Reading an antibody interface on a YcgL domain-containing protein, one design at a time

The target is the YcgL domain-containing protein from Halieaceae bacterium, and its residues are written below without a prefix: MSECEPIEVDIYKTARRAETFLFVPAGVSPDAWPDGLADTFSPAERVMGLTLTAQQPLAAQPATEVMAAIKERGYFLQLPPNPISAVSPEESAEC

The starting binder is an antibody Fv, with heavy-chain residues marked H:, light-chain residues marked L:, and each chain numbered sequentially: VH: QVQLVESGGGVVQPGGSLRLSCAASGFFFLLSIMHWVRQVPGKGLEWVAIIYPLGSMKYYADSVQGRFTISRDNSKKTLFLRMNSLRAEDTAVYYCAKQYYGGNSFDYWGQGTLVTVSS VL: DIQMTQSPSTLSASVGDRVTITCRASQGISNYLAWYQQKPGKAPKLLIYKASTLQSGVPSRFSGSGSGTEFTLTITSLQPEDFATYYCQQNYSFWTFGQGTKVEIK

Co-folded model of the target and the binder:
Amino acid sequence: MSECEPIEVDIYKTARRAETFLFVPAGVSPDAWPDGLADTFSPAERVMGLTLTAQQPLAAQPATEVMAAIKERGYFLQLPPNPISAVSPEESAEC
Amino acid sequence: QVQLVESGGGVVQPGGSLRLSCAASGFFFLLSIMHWVRQVPGKGLEWVAIIYPLGSMKYYADSVQGRFTISRDNSKKTLFLRMNSLRAEDTAVYYCAKQYYGGNSFDYWGQGTLVTVSS
Amino acid sequence: DIQMTQSPSTLSASVGDRVTITCRASQGISNYLAWYQQKPGKAPKLLIYKASTLQSGVPSRFSGSGSGTEFTLTITSLQPEDFATYYCQQNYSFWTFGQGTKVEIK
């Protein structure tokens, strides 16, 4: 119970938002995404599928933060970090 | 395990060009922010360039802006640095490095490839 | 551009010694400071990020402190494998390294 169960995810991108990734549970189609998300992330293109574990290194935040977000609200939006001035991402949540 | 292997270094005349490669394995390259960092032999480290996972956002150090181009081929899990108009002060060991979420630091580095610009 | 100044440039020490290296930023960088270790012929290795957080797999004898403009790396009991060059790096706005501190055997 102290370790998070792996989550199968699909990862999407959109031409409308540079370097931004959307993580959703595997097999959840864009039609089933929460309101507002589909409006800002269409047209969406699937980039890859991934078995997400707590140890998976990600570009902008710990994997545990993504896993917790998917468990809580069904998705995670990964914004590109800004190199011009530091942005302190929220610390990871336990899943 | 994470592995980064640079290649393509060598001796080149001033004004010449060179392309460095960095082969990546052991992580999802497509999801990673990548950097080039250089070190003049016996001296300190200088950040050179950054490229975001999809290759659409890139930034360069002032010392190389307009002369160097960072790029990536995600299908081949390879990072590149094309260096044009090379100068003596570009002589260095060039490292590729992977950005870590924790404080924008670099958690994995390759072993480097030497570029010597000499007339 | 944010400049980073390390002191000392060279430090002689014996196994078991407490070693302190300092790093000063030319402007405030909050806690966006990393420390790297580099041995001859090898790439740098991340030791500490966010000024004080130890990277996974780094021995607990390493610690970092400071914020703003003044930062310190401490090794509480120097081991033979700790003889190396140490670099600080600000990553508040782009990336800038200190000039390095070489820790040598006395």

Every structure and every effect on binding described here is computed, not measured in an experiment.

The first design carries H:F28Y + H:Y101V, one replacement in CDR-H1 and one in CDR-H3. It is predicted to boost binding, and it becomes the parent sequence. Position H:28 rests on target M48, L50 and Q56 both before and after. At H:101, tyrosine packs against A60, Q61 and P62, while valine sits against L58, A59, A60 and Q61. A compact nonpolar side chain plausibly suits this alanine-rich stretch, though the two replacements are not separated.

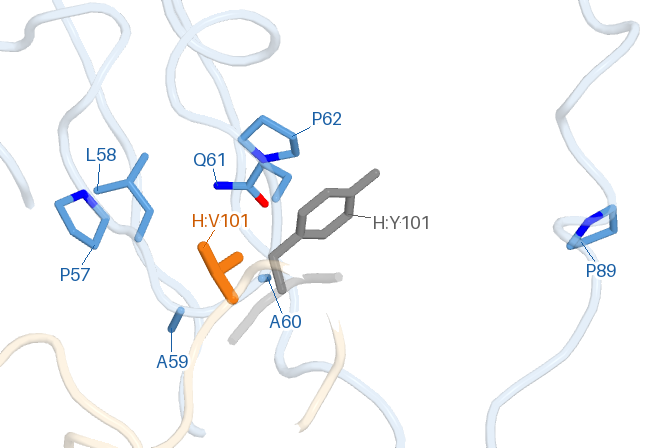
Close-up of H:Y101V beside target L58, A59, A60, Q61 and P62, with the old side chain gray, the new one orange and the target's residues blue. These views use one predicted model apiece and draw its polar contacts as dashes; the text goes by what most predictions agree on, which may be fewer bonds.

The next design joins H:Y28V in CDR-H1 to H:Y52N in CDR-H2. It is predicted to destabilize the complex severely, so the parent sequence stays. In the parent, H:Y28 covers M48, L50 and Q56, while H:Y52 packs against E19, P80 and P81 and its side chain hydrogen-bonds to the backbone of P81. The model places neither new residue with confidence, so their contacts cannot be compared. Both replacements are smaller than tyrosine, which may leave these surfaces less well covered.

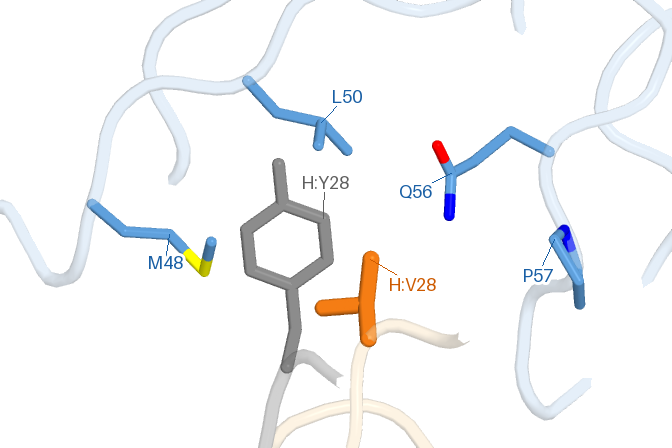
Close-up of H:Y28V beside target M48, L50 and Q56.

H:I33V + L:Y32A trims one side chain in CDR-H1 and another in CDR-L1. This design is predicted to diminish binding drastically, and it is set aside. H:I33 packs on A59 and P81, and valine, one carbon shorter, only grazes them. L:Y32 lies against S85, and alanine keeps no steady contact with the target. Both changes remove nonpolar bulk, a likely reason for the loss, but their shares are unknown.

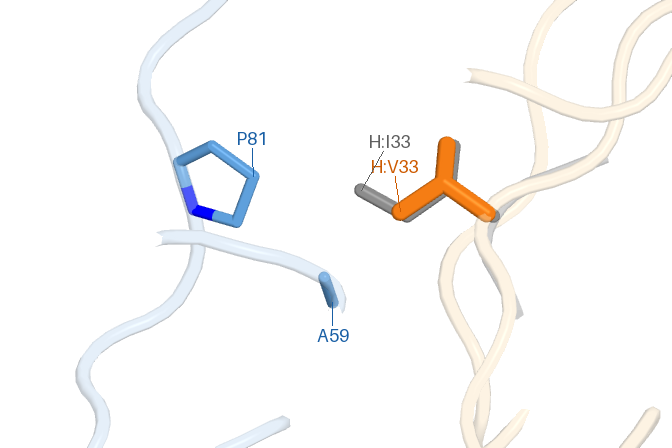
Close-up of H:I33V beside target A59 and P81.

In the design with H:L30E + H:Y52F, the changes fall in CDR-H1 and CDR-H2. The complex is predicted to be greatly destabilized, and the parent sequence is kept. H:L30 packs on V47, whereas glutamate, which is charged, finds no steady partner. The whole binder also settles in a different pose, where H:F52 lies against I11, F21, V47 and M48 instead of E19, P80 and P81. A charge placed near nonpolar V47 is a plausible cause, but the shifted pose prevents a clean comparison.

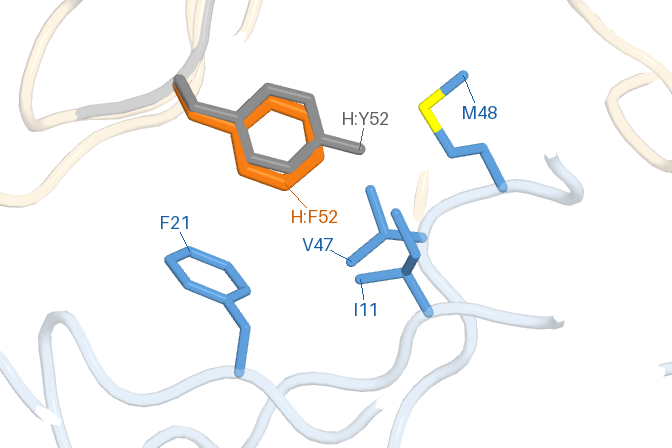
Close-up of H:Y52F near target I11, F21, V47 and M48, with the old binder laid onto the new pose.

H:L54S in CDR-H2 is paired with L:Y32F in CDR-L1. The design is predicted to diminish binding severely and is not carried forward. H:L54 packs on K13, E19 and F21, and its backbone hydrogen-bonds to E19. Serine keeps that backbone bond and adds another hydrogen bond with E19, but loses the packing. L:F32 still touches S85 and reaches S88 as well. The likeliest inference is that a small polar side chain cannot replace leucine's nonpolar cover over F21.

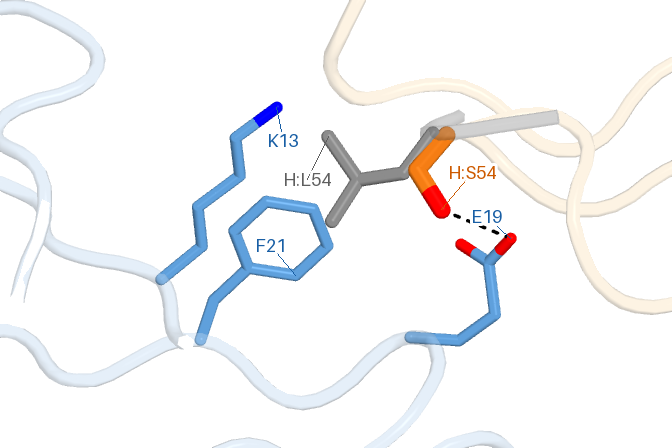
Close-up of H:L54S beside target K13, E19 and F21.

The following design carries H:G55D in CDR-H2 and L:S93F in CDR-L3. It is predicted to destabilize the complex by a wide margin, leaving the parent sequence in place. H:G55 offers E19 a backbone hydrogen bond, and L:S93 lightly touches P83 and I84. Neither new residue is confidently placed. Aspartate would bring negative charge toward E19, which is also negative, so repulsion may contribute, as may the bulk of phenylalanine.

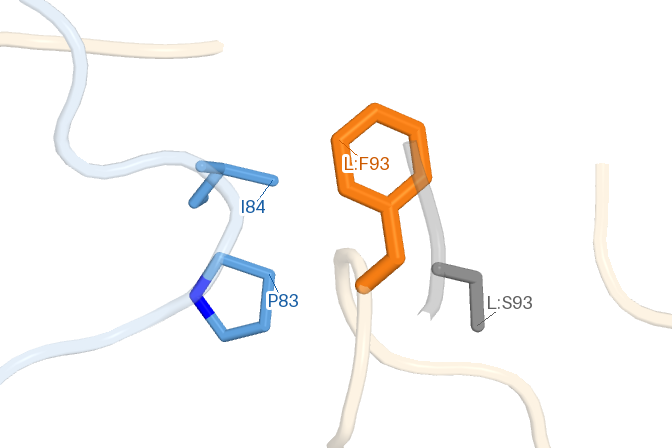
Close-up of L:S93F beside target P83 and I84.

H:S56D + H:Y59W changes two positions in CDR-H2. Binding is predicted to diminish sharply, and the parent sequence remains. H:S56 makes two hydrogen bonds with E19, one of them from its backbone. Aspartate keeps the backbone bond but sets a second negative charge close to E19. H:W59 still packs on P83, as tyrosine does. Repulsion between like charges is the plainest reading, although tryptophan's share is not isolated.

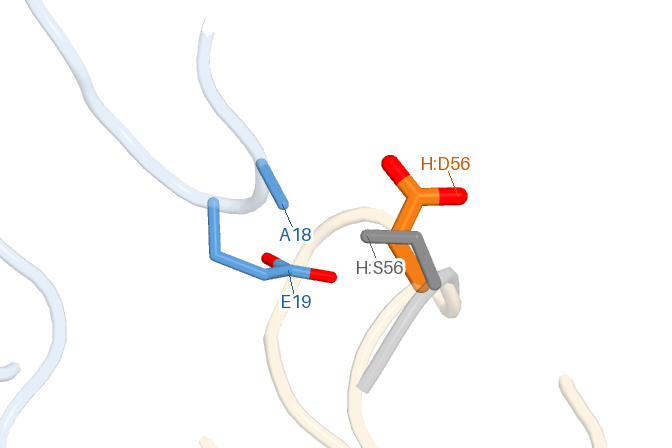
Close-up of H:S56D beside target A18 and E19.

Next come H:L30S in CDR-H1 and H:L54I in CDR-H2. Together they are predicted to destabilize the complex severely, and the design is dropped. Isoleucine at H:54 repeats leucine's packing on K13, E19 and F21 and its backbone hydrogen bond to E19. At H:30, however, the packing on V47 fades to a faint touch on F21, V47 and M48. Serine is small and polar, a poor match for these nonpolar neighbors, so it is the more likely source of the loss.

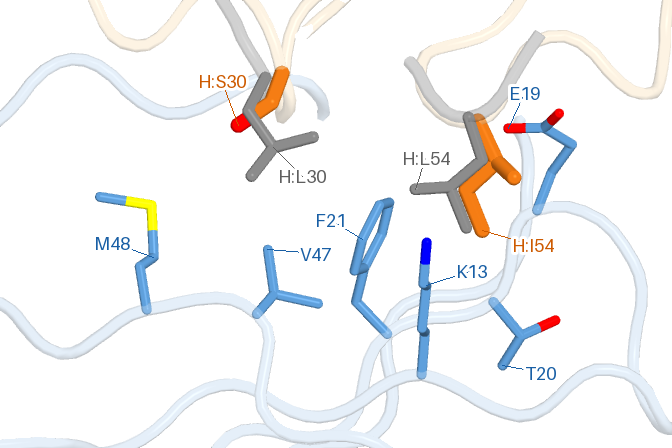
Close-up of H:L54I and H:L30S near target K13, E19, F21, V47 and M48.

H:L31F + H:P53Y enlarges one side chain in CDR-H1 and one in CDR-H2. The design is predicted to diminish binding, though less drastically than many others, and the parent sequence stays. H:F31 keeps I11 and M48 and adds F21. H:Y53 holds F21 and gains A59, P81 and a backbone hydrogen bond to E19. Meanwhile H:L30 moves from V47 to F21, and H:I33 loses A59. The new contacts outnumber the old at both changed positions, so the contacts do not explain the result.

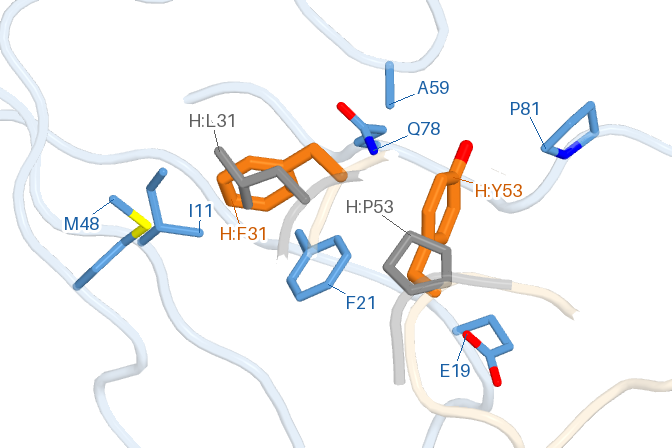
Close-up of H:L31F and H:P53Y near target I11, E19, F21, M48, A59 and P81.

A design with H:I33L in CDR-H1 and H:L54I in CDR-H2 only rearranges nonpolar side chains. It is nonetheless predicted to destabilize the complex, and it is not adopted. H:I54 again matches the contacts of leucine. H:L33 keeps P81 but loses A59. Leucine and isoleucine are equal in size but branch differently, so shape may matter at H:33, though a cost from H:L54I cannot be excluded.

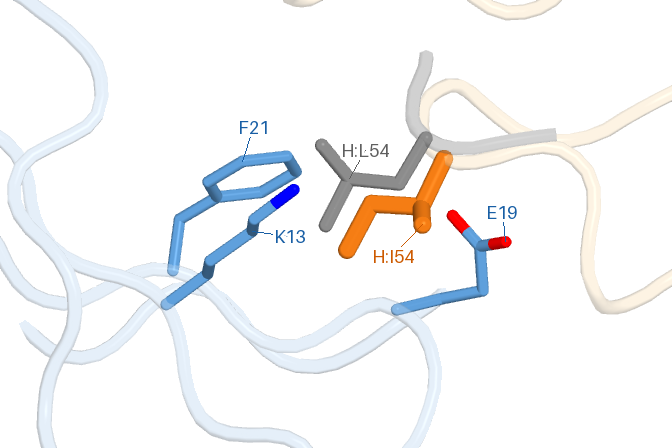
Close-up of H:L54I beside target K13, E19 and F21.

H:Y52H sits in CDR-H2, and its partner L:F94W in CDR-L3. Binding is predicted to fall severely, so the parent sequence is retained. Histidine still packs on E19, P80 and P81, but the side-chain hydrogen bond to the backbone of P81 is gone. L:W94 preserves both the packing on P83 and I84 and the backbone pairing with P83. The missing hydrogen bond is a reasonable suspect, yet the larger tryptophan may also carry a cost.

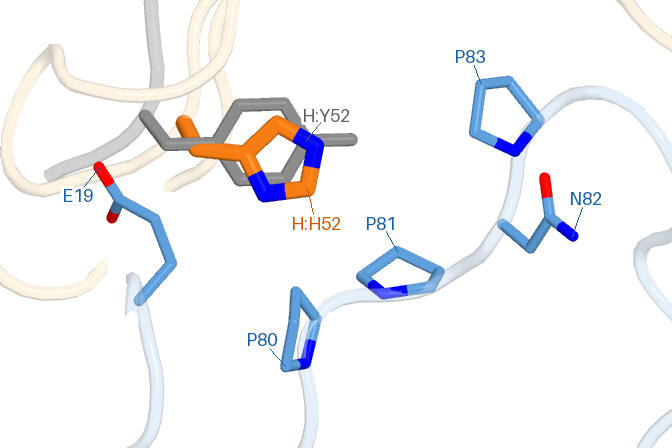
Close-up of H:Y52H beside target E19, P80 and P81.

Two CDR-H2 replacements, H:L54G + H:M57I, make up the next design. The complex is predicted to be strongly destabilized, and the design goes no further. Glycine keeps the backbone hydrogen bond to E19 but has no side chain to lay over K13 and F21. H:I57 holds the same contacts with E19 and P80 as methionine. The lost nonpolar cover at H:54 is therefore the likelier cause.

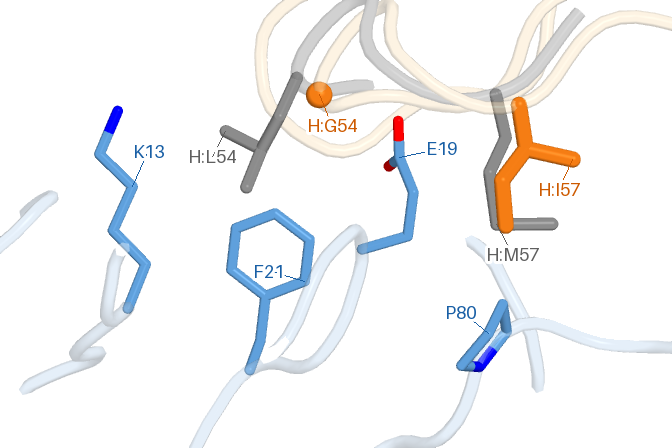
Close-up of H:L54G and H:M57I near target K13, E19, F21 and P80.

H:L30F in CDR-H1 is combined with H:M57T in CDR-H2. This design is predicted to diminish binding drastically, and the parent sequence holds. Phenylalanine packs on M48 rather than V47. Threonine, shorter and more polar than methionine, leaves P80 and only brushes E19. Either change could matter, and one inference is that the larger ring does not fit where leucine meets V47.

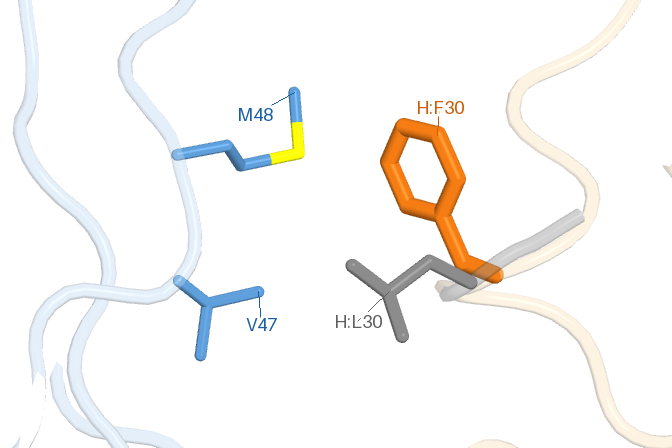
Close-up of H:L30F beside target V47 and M48.

H:Y28L in CDR-H1 is tested with L:N91S in CDR-L3. The pair is predicted to boost binding, and the design becomes the new parent sequence. H:L28 keeps L50 but gives up M48 and Q56. L:91 makes only light contact, with S85 before and A86 after. Elsewhere, H:L31 gains F21, and L:Y32 shifts from S85 to A86, where its side chain hydrogen-bonds to the backbone. A nonpolar leucine plausibly suits L50, but the contacts explain the gain only in part, and neither replacement is isolated.

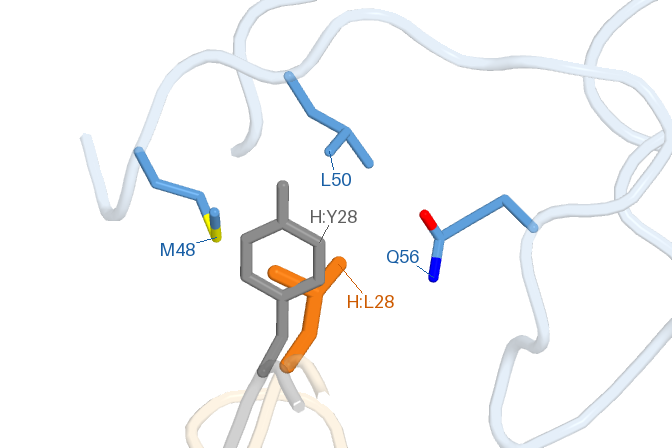
Close-up of H:Y28L beside target M48, L50 and Q56.

The design built on this new parent carries H:L31S in CDR-H1 and H:G55T in CDR-H2. It is predicted to destabilize the complex severely, and the parent sequence stands. H:L31 packs on F21 and M48, and H:G55 gives a backbone hydrogen bond to E19. The model is not confident where either new residue lies. Serine's small, polar side chain is a poor substitute for leucine beside nonpolar residues, which may account for part of the loss.

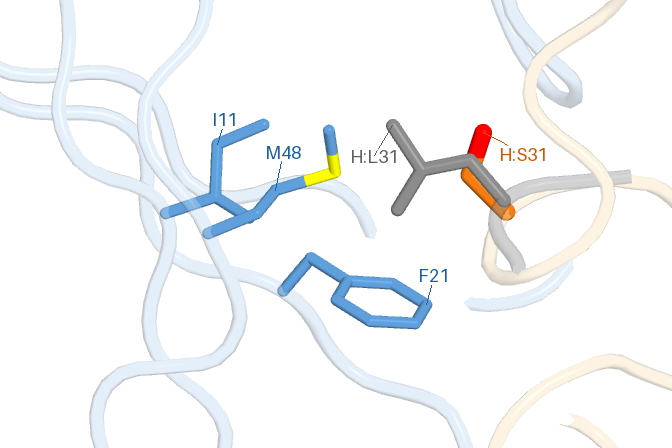
Close-up of H:L31S near target I11, F21 and M48, with the variant laid onto the earlier design's pose.

L:Y92W + L:F94G alters two positions in CDR-L3. The design is predicted to diminish binding, and it is not kept. L:Y92 pairs backbone to backbone with S85 and A86, while tryptophan merely skims I84, S85 and A86. L:G94 retains its backbone pairing with P83 but drops the packing on P83 and I84. Losing the aromatic ring at L:94 probably costs nonpolar contact, alongside the weakened pairing at L:92.

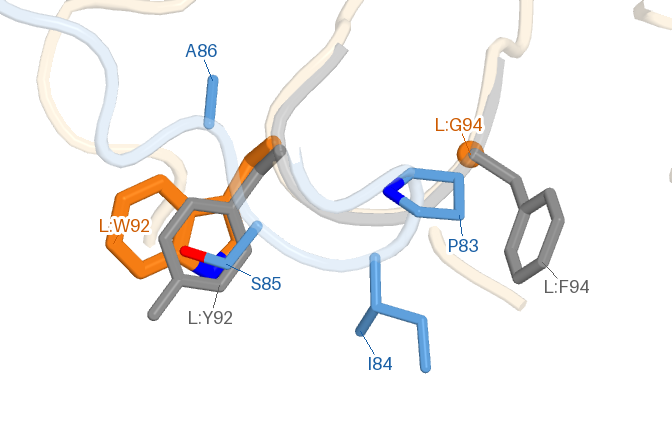
Close-up of L:Y92W and L:F94G near target P83, I84, S85 and A86.

H:Y52F in CDR-H2 now appears with L:S93N in CDR-L3. The complex is predicted to be destabilized, and the parent sequence is unchanged. H:F52 packs on E19, P80 and P81 just as tyrosine does, but without a hydroxyl it cannot hydrogen-bond to the backbone of P81. L:N93 touches P83 and I84 as lightly as serine. The lost hydrogen bond is the likelier explanation, with some doubt left by the second replacement.

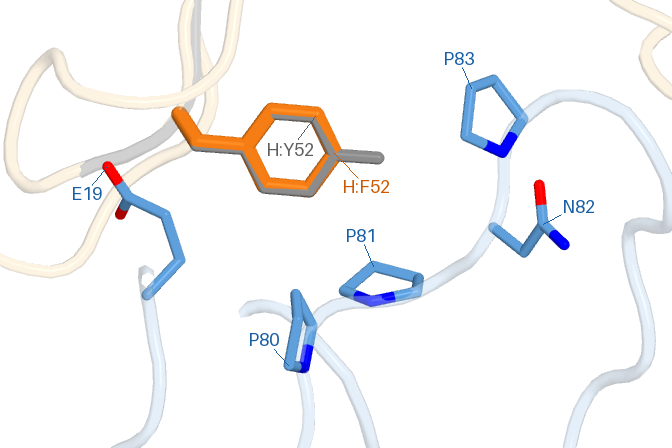
Close-up of H:Y52F beside target E19, P80 and P81.

The best design overall therefore differs from the starting binder by H:F28L, H:Y101V and L:N91S, and it is predicted to bind far better than that start: VH: QVQLVESGGGVVQPGGSLRLSCAASGFLFLLSIMHWVRQVPGKGLEWVAIIYPLGSMKYYADSVQGRFTISRDNSKKTLFLRMNSLRAEDTAVYYCAKQYVGGNSFDYWGQGTLVTVSS VL: DIQMTQSPSTLSASVGDRVTITCRASQGISNYLAWYQQKPGKAPKLLIYKASTLQSGVPSRFSGSGSGTEFTLTITSLQPEDFATYYCQQSYSFWTFGQGTKVEIK

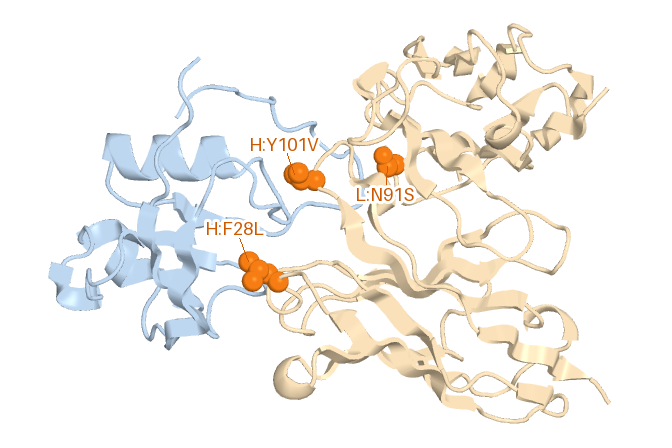
The whole final complex, with the target pale blue, the binder pale orange, and the side chains that differ from the start shown as orange spheres.

For this target, the predictions favor a nonpolar heavy-chain surface laid over I11, F21, V47, M48 and L50. Leucine serves at H:30, H:31 and H:54. Serine falls short at all three, as do glutamate at H:30 and glycine at H:54, each tested with a partner. Larger rings at H:30 and H:31 also appear in weaker designs, so more bulk is not a safe improvement. Isoleucine at H:54 preserves the contacts, but its own effect remains open. At H:28, leucine and tyrosine both occur in improved designs, while valine occurs only in a poor one.

Around A59, P80 and P81, the predictions favor isoleucine at H:33, a compact valine at H:101, and tyrosine at H:52, which combines an aromatic ring with a hydrogen-bonding hydroxyl. Asparagine, histidine and phenylalanine at H:52 all accompany losses. Near E19, they favor glycine at H:55 and serine at H:56, and they advise against adding negative charge there. On the light chain, they favor keeping tyrosine at L:92 and phenylalanine at L:94 to meet the stretch from P83 to A86, and tyrosine at L:32 to reach A86, V87 and S88. L:K50, never varied here, forms a salt bridge with E91 and is worth preserving. Because every design joins two replacements, these remain preferences to test one at a time.